# Reshaping a minibinder against exodeoxyribonuclease 7 small subunit

The target was exodeoxyribonuclease 7 small subunit: MSQEPPARPDPATLSYEQARAELVDVVQRLEQGAATLEDSLALWERGEALAARCQEWLDGARDRLARVSPASGGATEAPAPAERDR

And the starting design was this 93-residue minibinder: SDEEFLRVFRRRLERAIEIFRGSPRVAEKLRAVLRAAESGDRRELREKAREFLRRGLALVLRPFLENRPFENIPEARRLIRKIIKDARIILNQ

Folding the sequences together gives this model.
Amino acid sequence: MSQEPPARPDPATLSYEQARAELVDVVQRLEQGAATLEDSLALWERGEALAARCQEWLDGARDRLARVSPASGGATEAPAPAERDR
Amino acid sequence: SDEEFLRVFRRRLERAIEIFRGSPRVAEKLRAVLRAAESGDRRELREKAREFLRRGLALVLRPFLENRPFENIPEARRLIRKIIKDARIILNQ
């Protein structure tokens, strides 16, 4: 009955809340110490991508707010650079 | 002995310590690796490199959890990736 675990979604497709929640988990697991060095490096790679995703959301929100502030109430640009994948 | 490799490695560590001045625990871990690289003691260097890869990387990510993103995040990311690559090379020797 064992199968390969399903691939985790690419962090670039996560919402901010999803990316941040998984980043918390990754950091906690790194702090506890992974079973092997390879596990620690895989957790780090995942965490780096999650942190970058969180930063993309924050940068996108700043850009959207800047467009709304100087113009009329209608923004032409969507929030965050990537479409949310739910 | 890869004298050029170690010179580049130490320079990367020094730059990372500067970038992470606002995160003293990260800087402290990086300084431990730097001191080991400067000592000439290969066993100590391997131990500190392993410790950084197993336990120090959490400290690099922690500022995002505290809502204090790193200054120069793209440079910090590139530099840490290079340091990780260097540390893996050290551990394979």

Let's begin with the site, a largely helical surface of the target. Binder helix 3 laid L53, L57, A58, V60, L61, F64 and L65 along a nonpolar stretch that included target L23, V27, L30, L37, W44 and A51. From binder helix 4, I80 and I84 also met target W44. Charge had a place too: binder R62 formed a salt bridge with target E31, and binder R77 and R81 both paired with target E48.

A script chose the replacements, building each mutant on the best design so far, which I'll call the template. Every structure and binding outcome here was computed, and none was tested by experiment.

## R55->H / R62->T

With R55->H / R62->T, predicted affinity was essentially unchanged, and the starting design remained the template. Binder position 55 had no lasting contact with either side chain. R62 gave up its salt bridge to target E31, and the shorter threonine only grazed target V27. That suggested the bridge was dispensable in this setting.

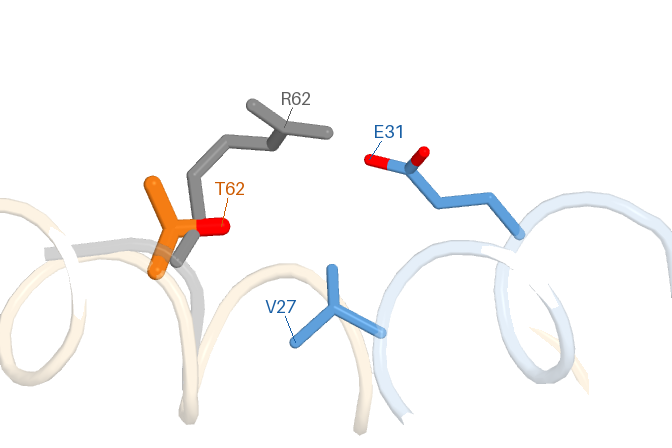
Binder R62->T beside target V27 and E31, with the old side chain gray, the new one orange and target residues blue. Each close-up shows one of several predicted models, with close polar atoms joined by dashes; a bond that most other predictions lack is treated as absent in the text.

## F64->I / N67->R

F64->I / N67->R came out about level by the score, so neither replacement was kept. Binder F64 had rested against target L23 and A51, whereas isoleucine just reached A51. In the binder's loop, position 67 lost a faint contact with target R20. Meanwhile, binder R62 settled against target V27 and binder L65 against target R20, which may have offset the losses.

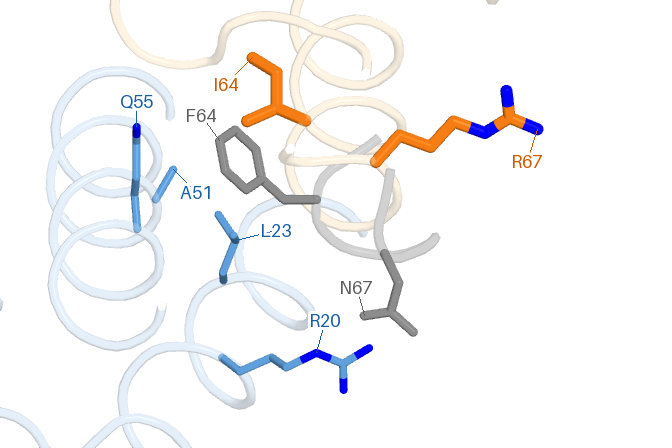
Binder F64->I / N67->R with target R20, L23, A51 and Q55.

## R54->M / P69->G

R54->M / P69->G was predicted to improve binding, and this mutant became the template. Binder R54 had made a hydrogen bond to the backbone of target A34. Methionine lay against target T36 and L37 instead, and binder L53 gained a backbone hydrogen bond to target S40. A flexible, nonpolar chain plausibly suited that patch. Binder position 69 had no steady contact, but glycine could have loosened the loop, so we cannot assign the credit.

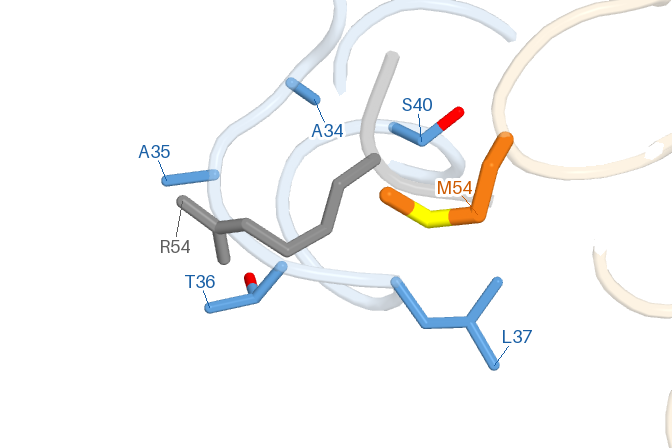
Binder R54->M near target A34, T36, L37 and S40.

## R21->F / L57->F

Predicted affinity was lower for R21->F / L57->F, and the template stood. The mutant could not be placed reliably on the target, so we have only the old contacts to go on. Binder R21 had no steady partner there, while L57 leaned on target W44. Perhaps a rigid ring fitted poorly beside that tryptophan, although the loop replacement could also have been responsible.

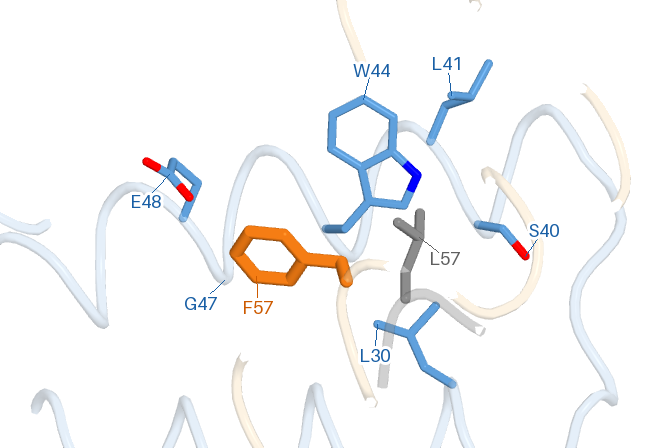
Binder L57->F among target L30, S40, L41 and W44.

## R68->P / R77->L

R68->P / R77->L was predicted to boost binding, and both replacements were carried forward. Notice the trade here. Binder R77 had formed a salt bridge with target E48 and touched A52; leucine nestled against target W44 and E48, plausibly burying more of the tryptophan, while binder R81 still supplied a charge partner. Binder P68 brushed target Y16, Q55 and L58, where arginine had held no contact. The pose also shifted, so the gain could not be traced to one side chain.

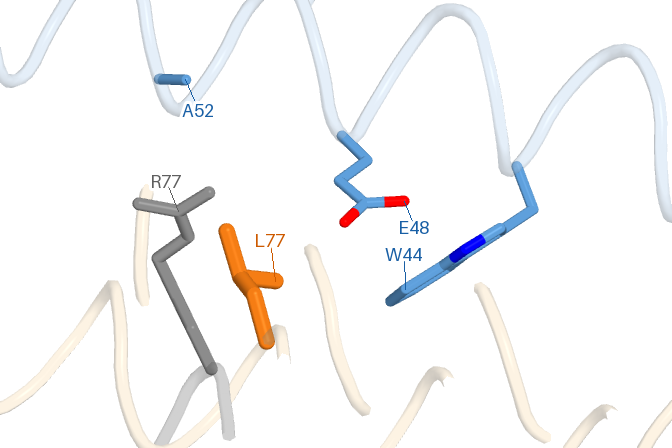
Binder R77->L with target W44, E48 and A52.

## L61->N / N67->W

L61->N / N67->W was computed to be strongly unfavorable and was discarded. No dependable model of the complex emerged. In the template, binder L61 sat among target V27, W44 and G47, while N67 had no stable contact. A glycine leaves room on a helix surface that leucine can fill, and a polar amide was probably a poor substitute, though the added tryptophan was not tested alone.

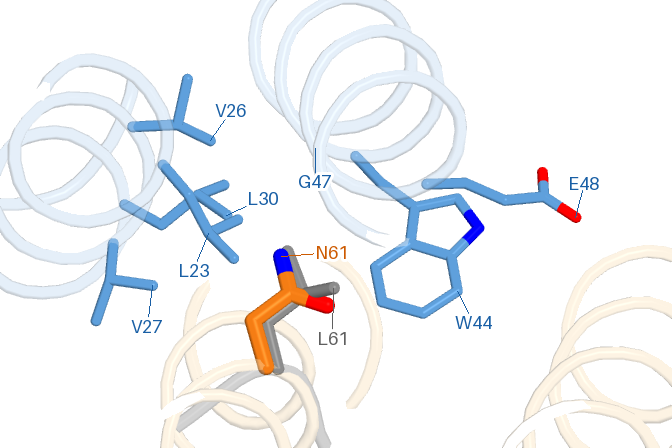
Binder L61->N facing target V27, L30, W44 and G47.

## S23->A / I73->L / I89->R

S23->A / I73->L / I89->R was computed to be neutral, leaving the template as it was. Binder positions 23 and 89 did not engage the target before or after. At binder position 73, leucine turned a glancing touch on target Q55 into a fuller contact, but this brought the mutant no evident advantage.

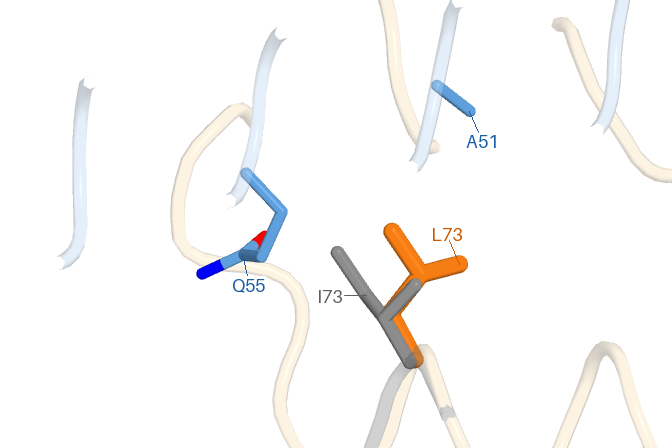
Binder I73->L near target A51 and Q55, with the old binder laid onto the new pose.

## R25->Y / A58->V

R25->Y / A58->V was inferior by the score and was dropped. Binder position 25 lost a marginal contact with target R86. Binder A58 had fitted against target L30 and E31, and valine kept both while adding V27, so contacts alone did not explain the decline. Valine's branched side chain is less comfortable in a helix and may have crowded a close approach, but the tyrosine could also have contributed.

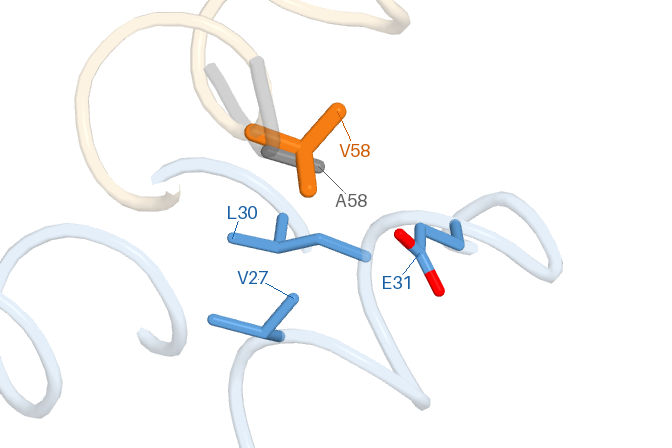
Binder A58->V against target V27, L30 and E31.

## R25->Q / L57->N / R81->T

For R25->Q / L57->N / R81->T, predicted affinity was far lower, and the template was retained. Binder N57 still met target W44, but now offered a polar amide to the ring. Binder T81 made hydrogen bonds to target W44 and E48 in place of the salt bridge to E48, and binder position 25 lost its slight touch on target R86. Poorer nonpolar cover and the missing charge pair were both plausible costs.

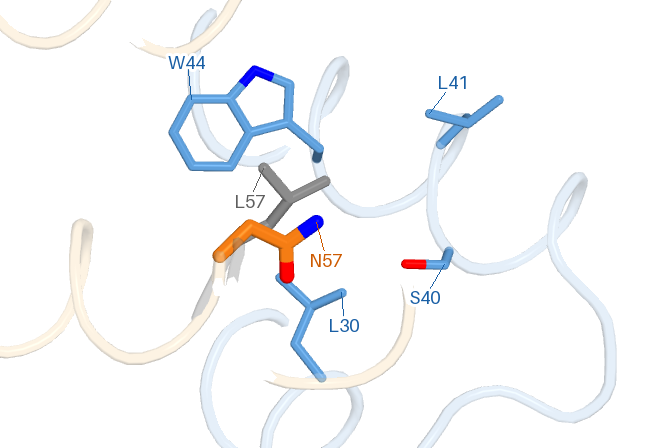
Binder L57->N beside target L30, S40, L41 and W44.

## R25->W / P68->W / I84->F

R25->W / P68->W / I84->F was predicted to impair binding severely and went no further. The prediction offered no trustworthy arrangement of the two proteins. Previously, binder R25 and P68 had only skimmed the target, while I84 sat against target W44. The bulky rings may have crowded the interface, or losing proline may have changed the loop's shape.

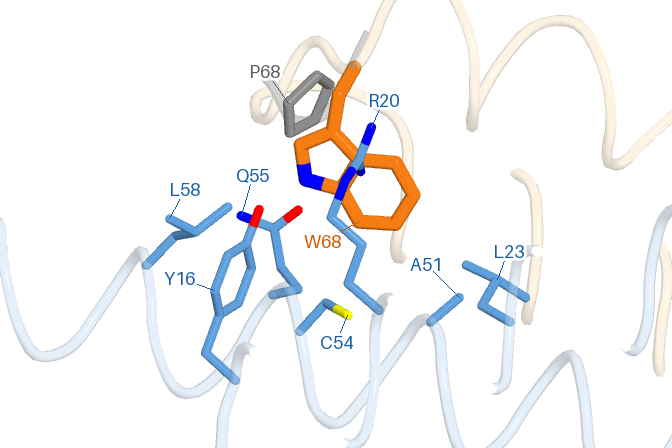
Binder P68->W near target Y16, R20, Q55 and L58.

## L61->K / L77->A / I80->V

L61->K / L77->A / I80->V was far inferior by the score and was rejected. Its placement on the target was uncertain, but consider what the old side chains shared: each touched target W44. Lysine brought a charge to a nonpolar seat, while alanine and valine offered less surface to the ring. Any of these could have undermined that cluster.

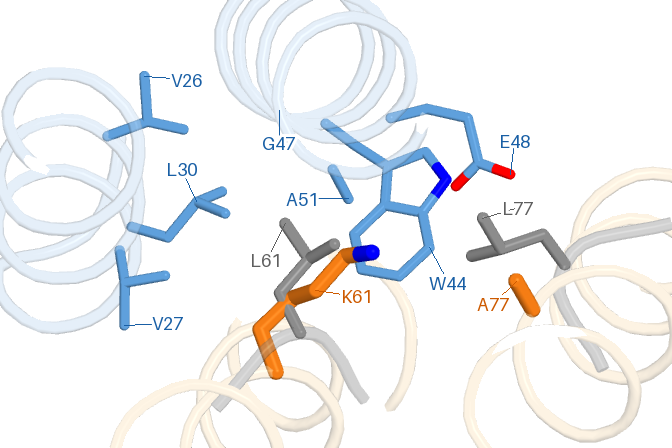
Binder L61->K / L77->A with target V27, W44, G47 and E48.

## M54->Q / L61->Y

M54->Q / L61->Y was predicted to diminish binding greatly, so the template held. Binder Q54 only grazed target L30 and L37, where methionine had fitted against T36 and L37. Binder Y61 kept leucine's partners, added target L23 and L30, and hydrogen-bonded to the backbone of W44 and E48. Binder L53 gained target L41 but lost its backbone hydrogen bond to S40. So a broader set of contacts was no guarantee: tyrosine may have strained the fit, or losing methionine may have outweighed any benefit.

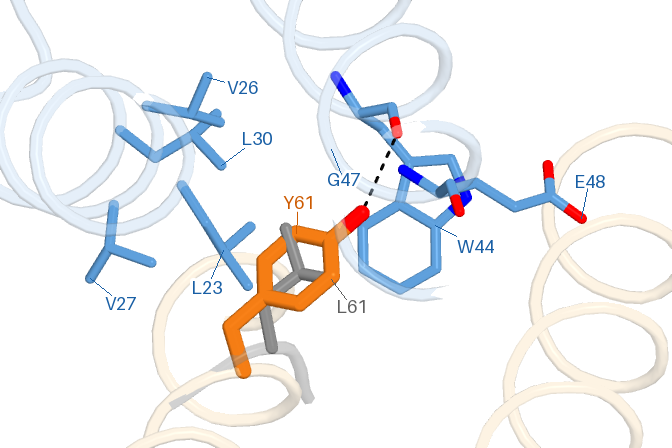
Binder L61->Y among target L23, V27, L30, W44, G47 and E48.

## L57->W / L65->E

Predicted affinity was much lower with L57->W / L65->E, and neither replacement survived. No convincing bound structure was found. Binder L65 had covered target R20, L23, V24 and V27, with a backbone hydrogen bond to R20. Despite that nearby arginine, the patch was mostly nonpolar and probably unsuited to glutamate. Tryptophan at binder position 57 may also have been too large beside target W44.

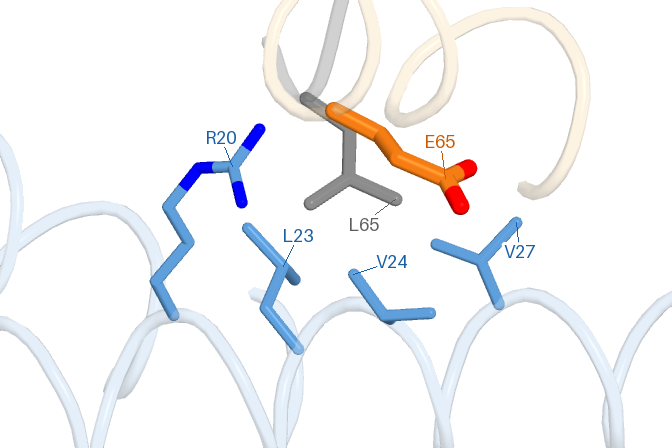
Binder L65->E facing target R20, L23, V24 and V27.

## L57->Y / L61->W

L57->Y / L61->W was computed to be highly unfavorable and was set aside. Both binder leucines had touched target W44, and with aromatics in their place the binding geometry was unresolved. Taken with the earlier mutants, this hinted that both seats needed leucine's size and shape as well as its nonpolar character.

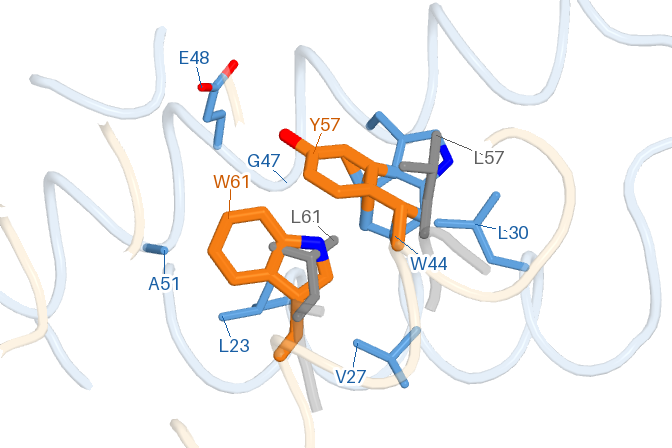
Binder L57->Y / L61->W around target V27, L30, W44 and G47.

## E51->D / I73->L / P74->E

E51->D / I73->L / P74->E was superior by the score and became the template. Binder L73 met target Q55 more fully than isoleucine had, and binder G69 gained a backbone hydrogen bond to the same glutamine. Binder positions 51 and 74 had no steady contacts in either form. Recall that I73->L had already appeared in a neutral mutant, so its companions probably mattered, perhaps because removing proline let the start of helix 4 adjust.

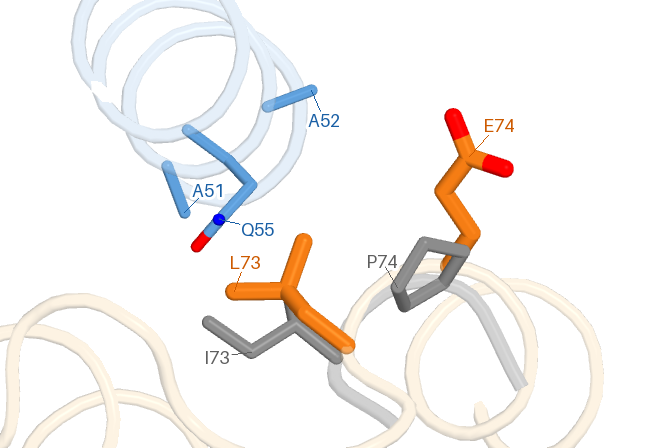
Binder I73->L / P74->E near target A51, A52 and Q55.

## F64->Y / L65->M / I84->Q

F64->Y / L65->M / I84->Q was predicted to impair binding and was not adopted. Binder Y64 still met target A51. Binder M65 kept the backbone hydrogen bond to target R20 and the contacts with V24 and V27, but no longer pressed against R20 or L23. Binder position 84 left target W44 for L41, and binder R62 lost target V27. Thinner nonpolar coverage seemed the likeliest explanation.

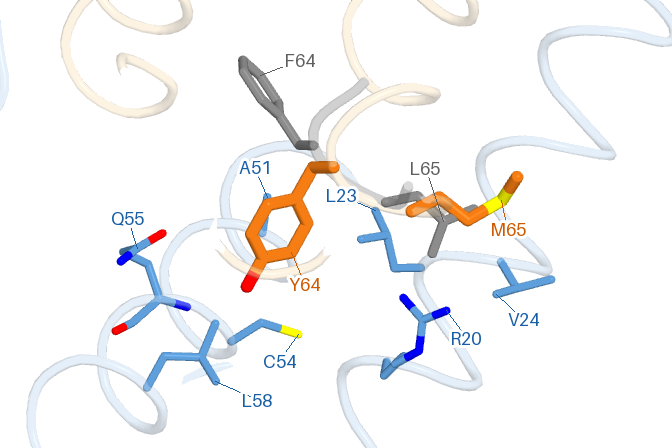
Binder F64->Y / L65->M with target R20, L23, V24 and A51.

## E14->R / P63->V / I89->R

Predicted affinity was higher for E14->R / P63->V / I89->R, and all three were kept. None of these binder positions held a steady target contact before or after, and binder G69 lost its hydrogen bond to target Q55, so contacts did not account for the gain. Removing a proline may have steadied helix 3, or added positive charge may have suited the acidic target. I89->R had earlier been part of a neutral mutant.

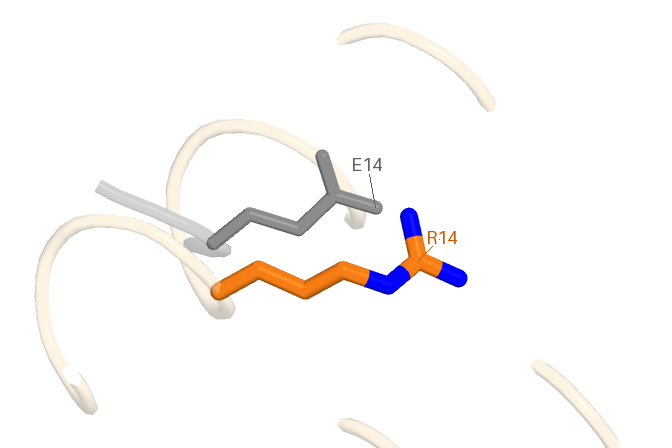
Binder E14->R, with no target residue close enough to be drawn.

## The final design

That last template was the best overall: SDEEFLRVFRRRLRRAIEIFRGSPRVAEKLRAVLRAAESGDRRELREKARDFLMRGLALVLRVFLENPGFENLEEALRLIRKIIKDARRILNQ

It carried E14->R / E51->D / R54->M / P63->V / R68->P / P69->G / I73->L / P74->E / R77->L / I89->R. It was far superior to the starting design by the score, and its interface was predicted with confidence.

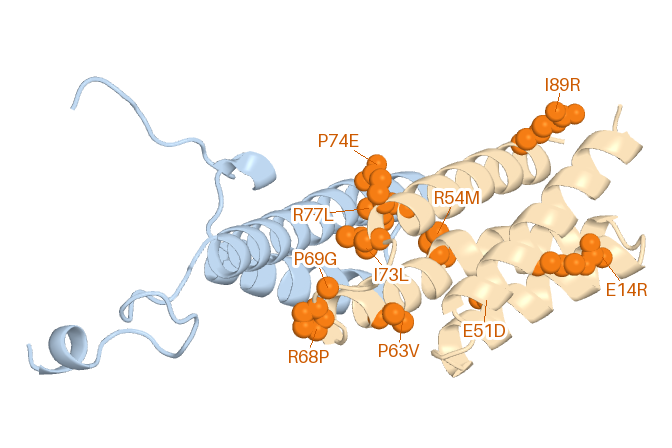
The final complex, with the target pale blue, the binder pale orange and side chains that differ from the start as orange spheres.

## What this target wanted from a binder

So what should you take away? The predictions favored medium-sized aliphatic side chains around target W44, supplied by binder L57, V60, L61, L77, I80 and I84. On one side, binder L53 and M54 covered target L37; on the other, binder L65 covered target R20, L23 and V24. A small residue at binder position 58 suited target L30 and E31, while binder F64, L73 and R88 met target A51, Q55 and L41, respectively.

Salt bridges appeared more negotiable. Binder R81 and R62 remained paired with target E48 and E31, yet a neutral mutant lacked R62, and a favored one exchanged R77 for leucine. Favored mutants also removed prolines at binder positions 63, 69 and 74 and added one at 68, making the backbone around that loop worth exploring.

Because replacements always came in groups, these lessons remained inferences. The predictions argued against polar or aromatic residues at binder positions 57, 61 and 84, against charge at 61 or 65, and against shrinking 77 and 80. Above all, they favored keeping leucine at 57, 61 and 65, with a close nonpolar fit around the target's W44.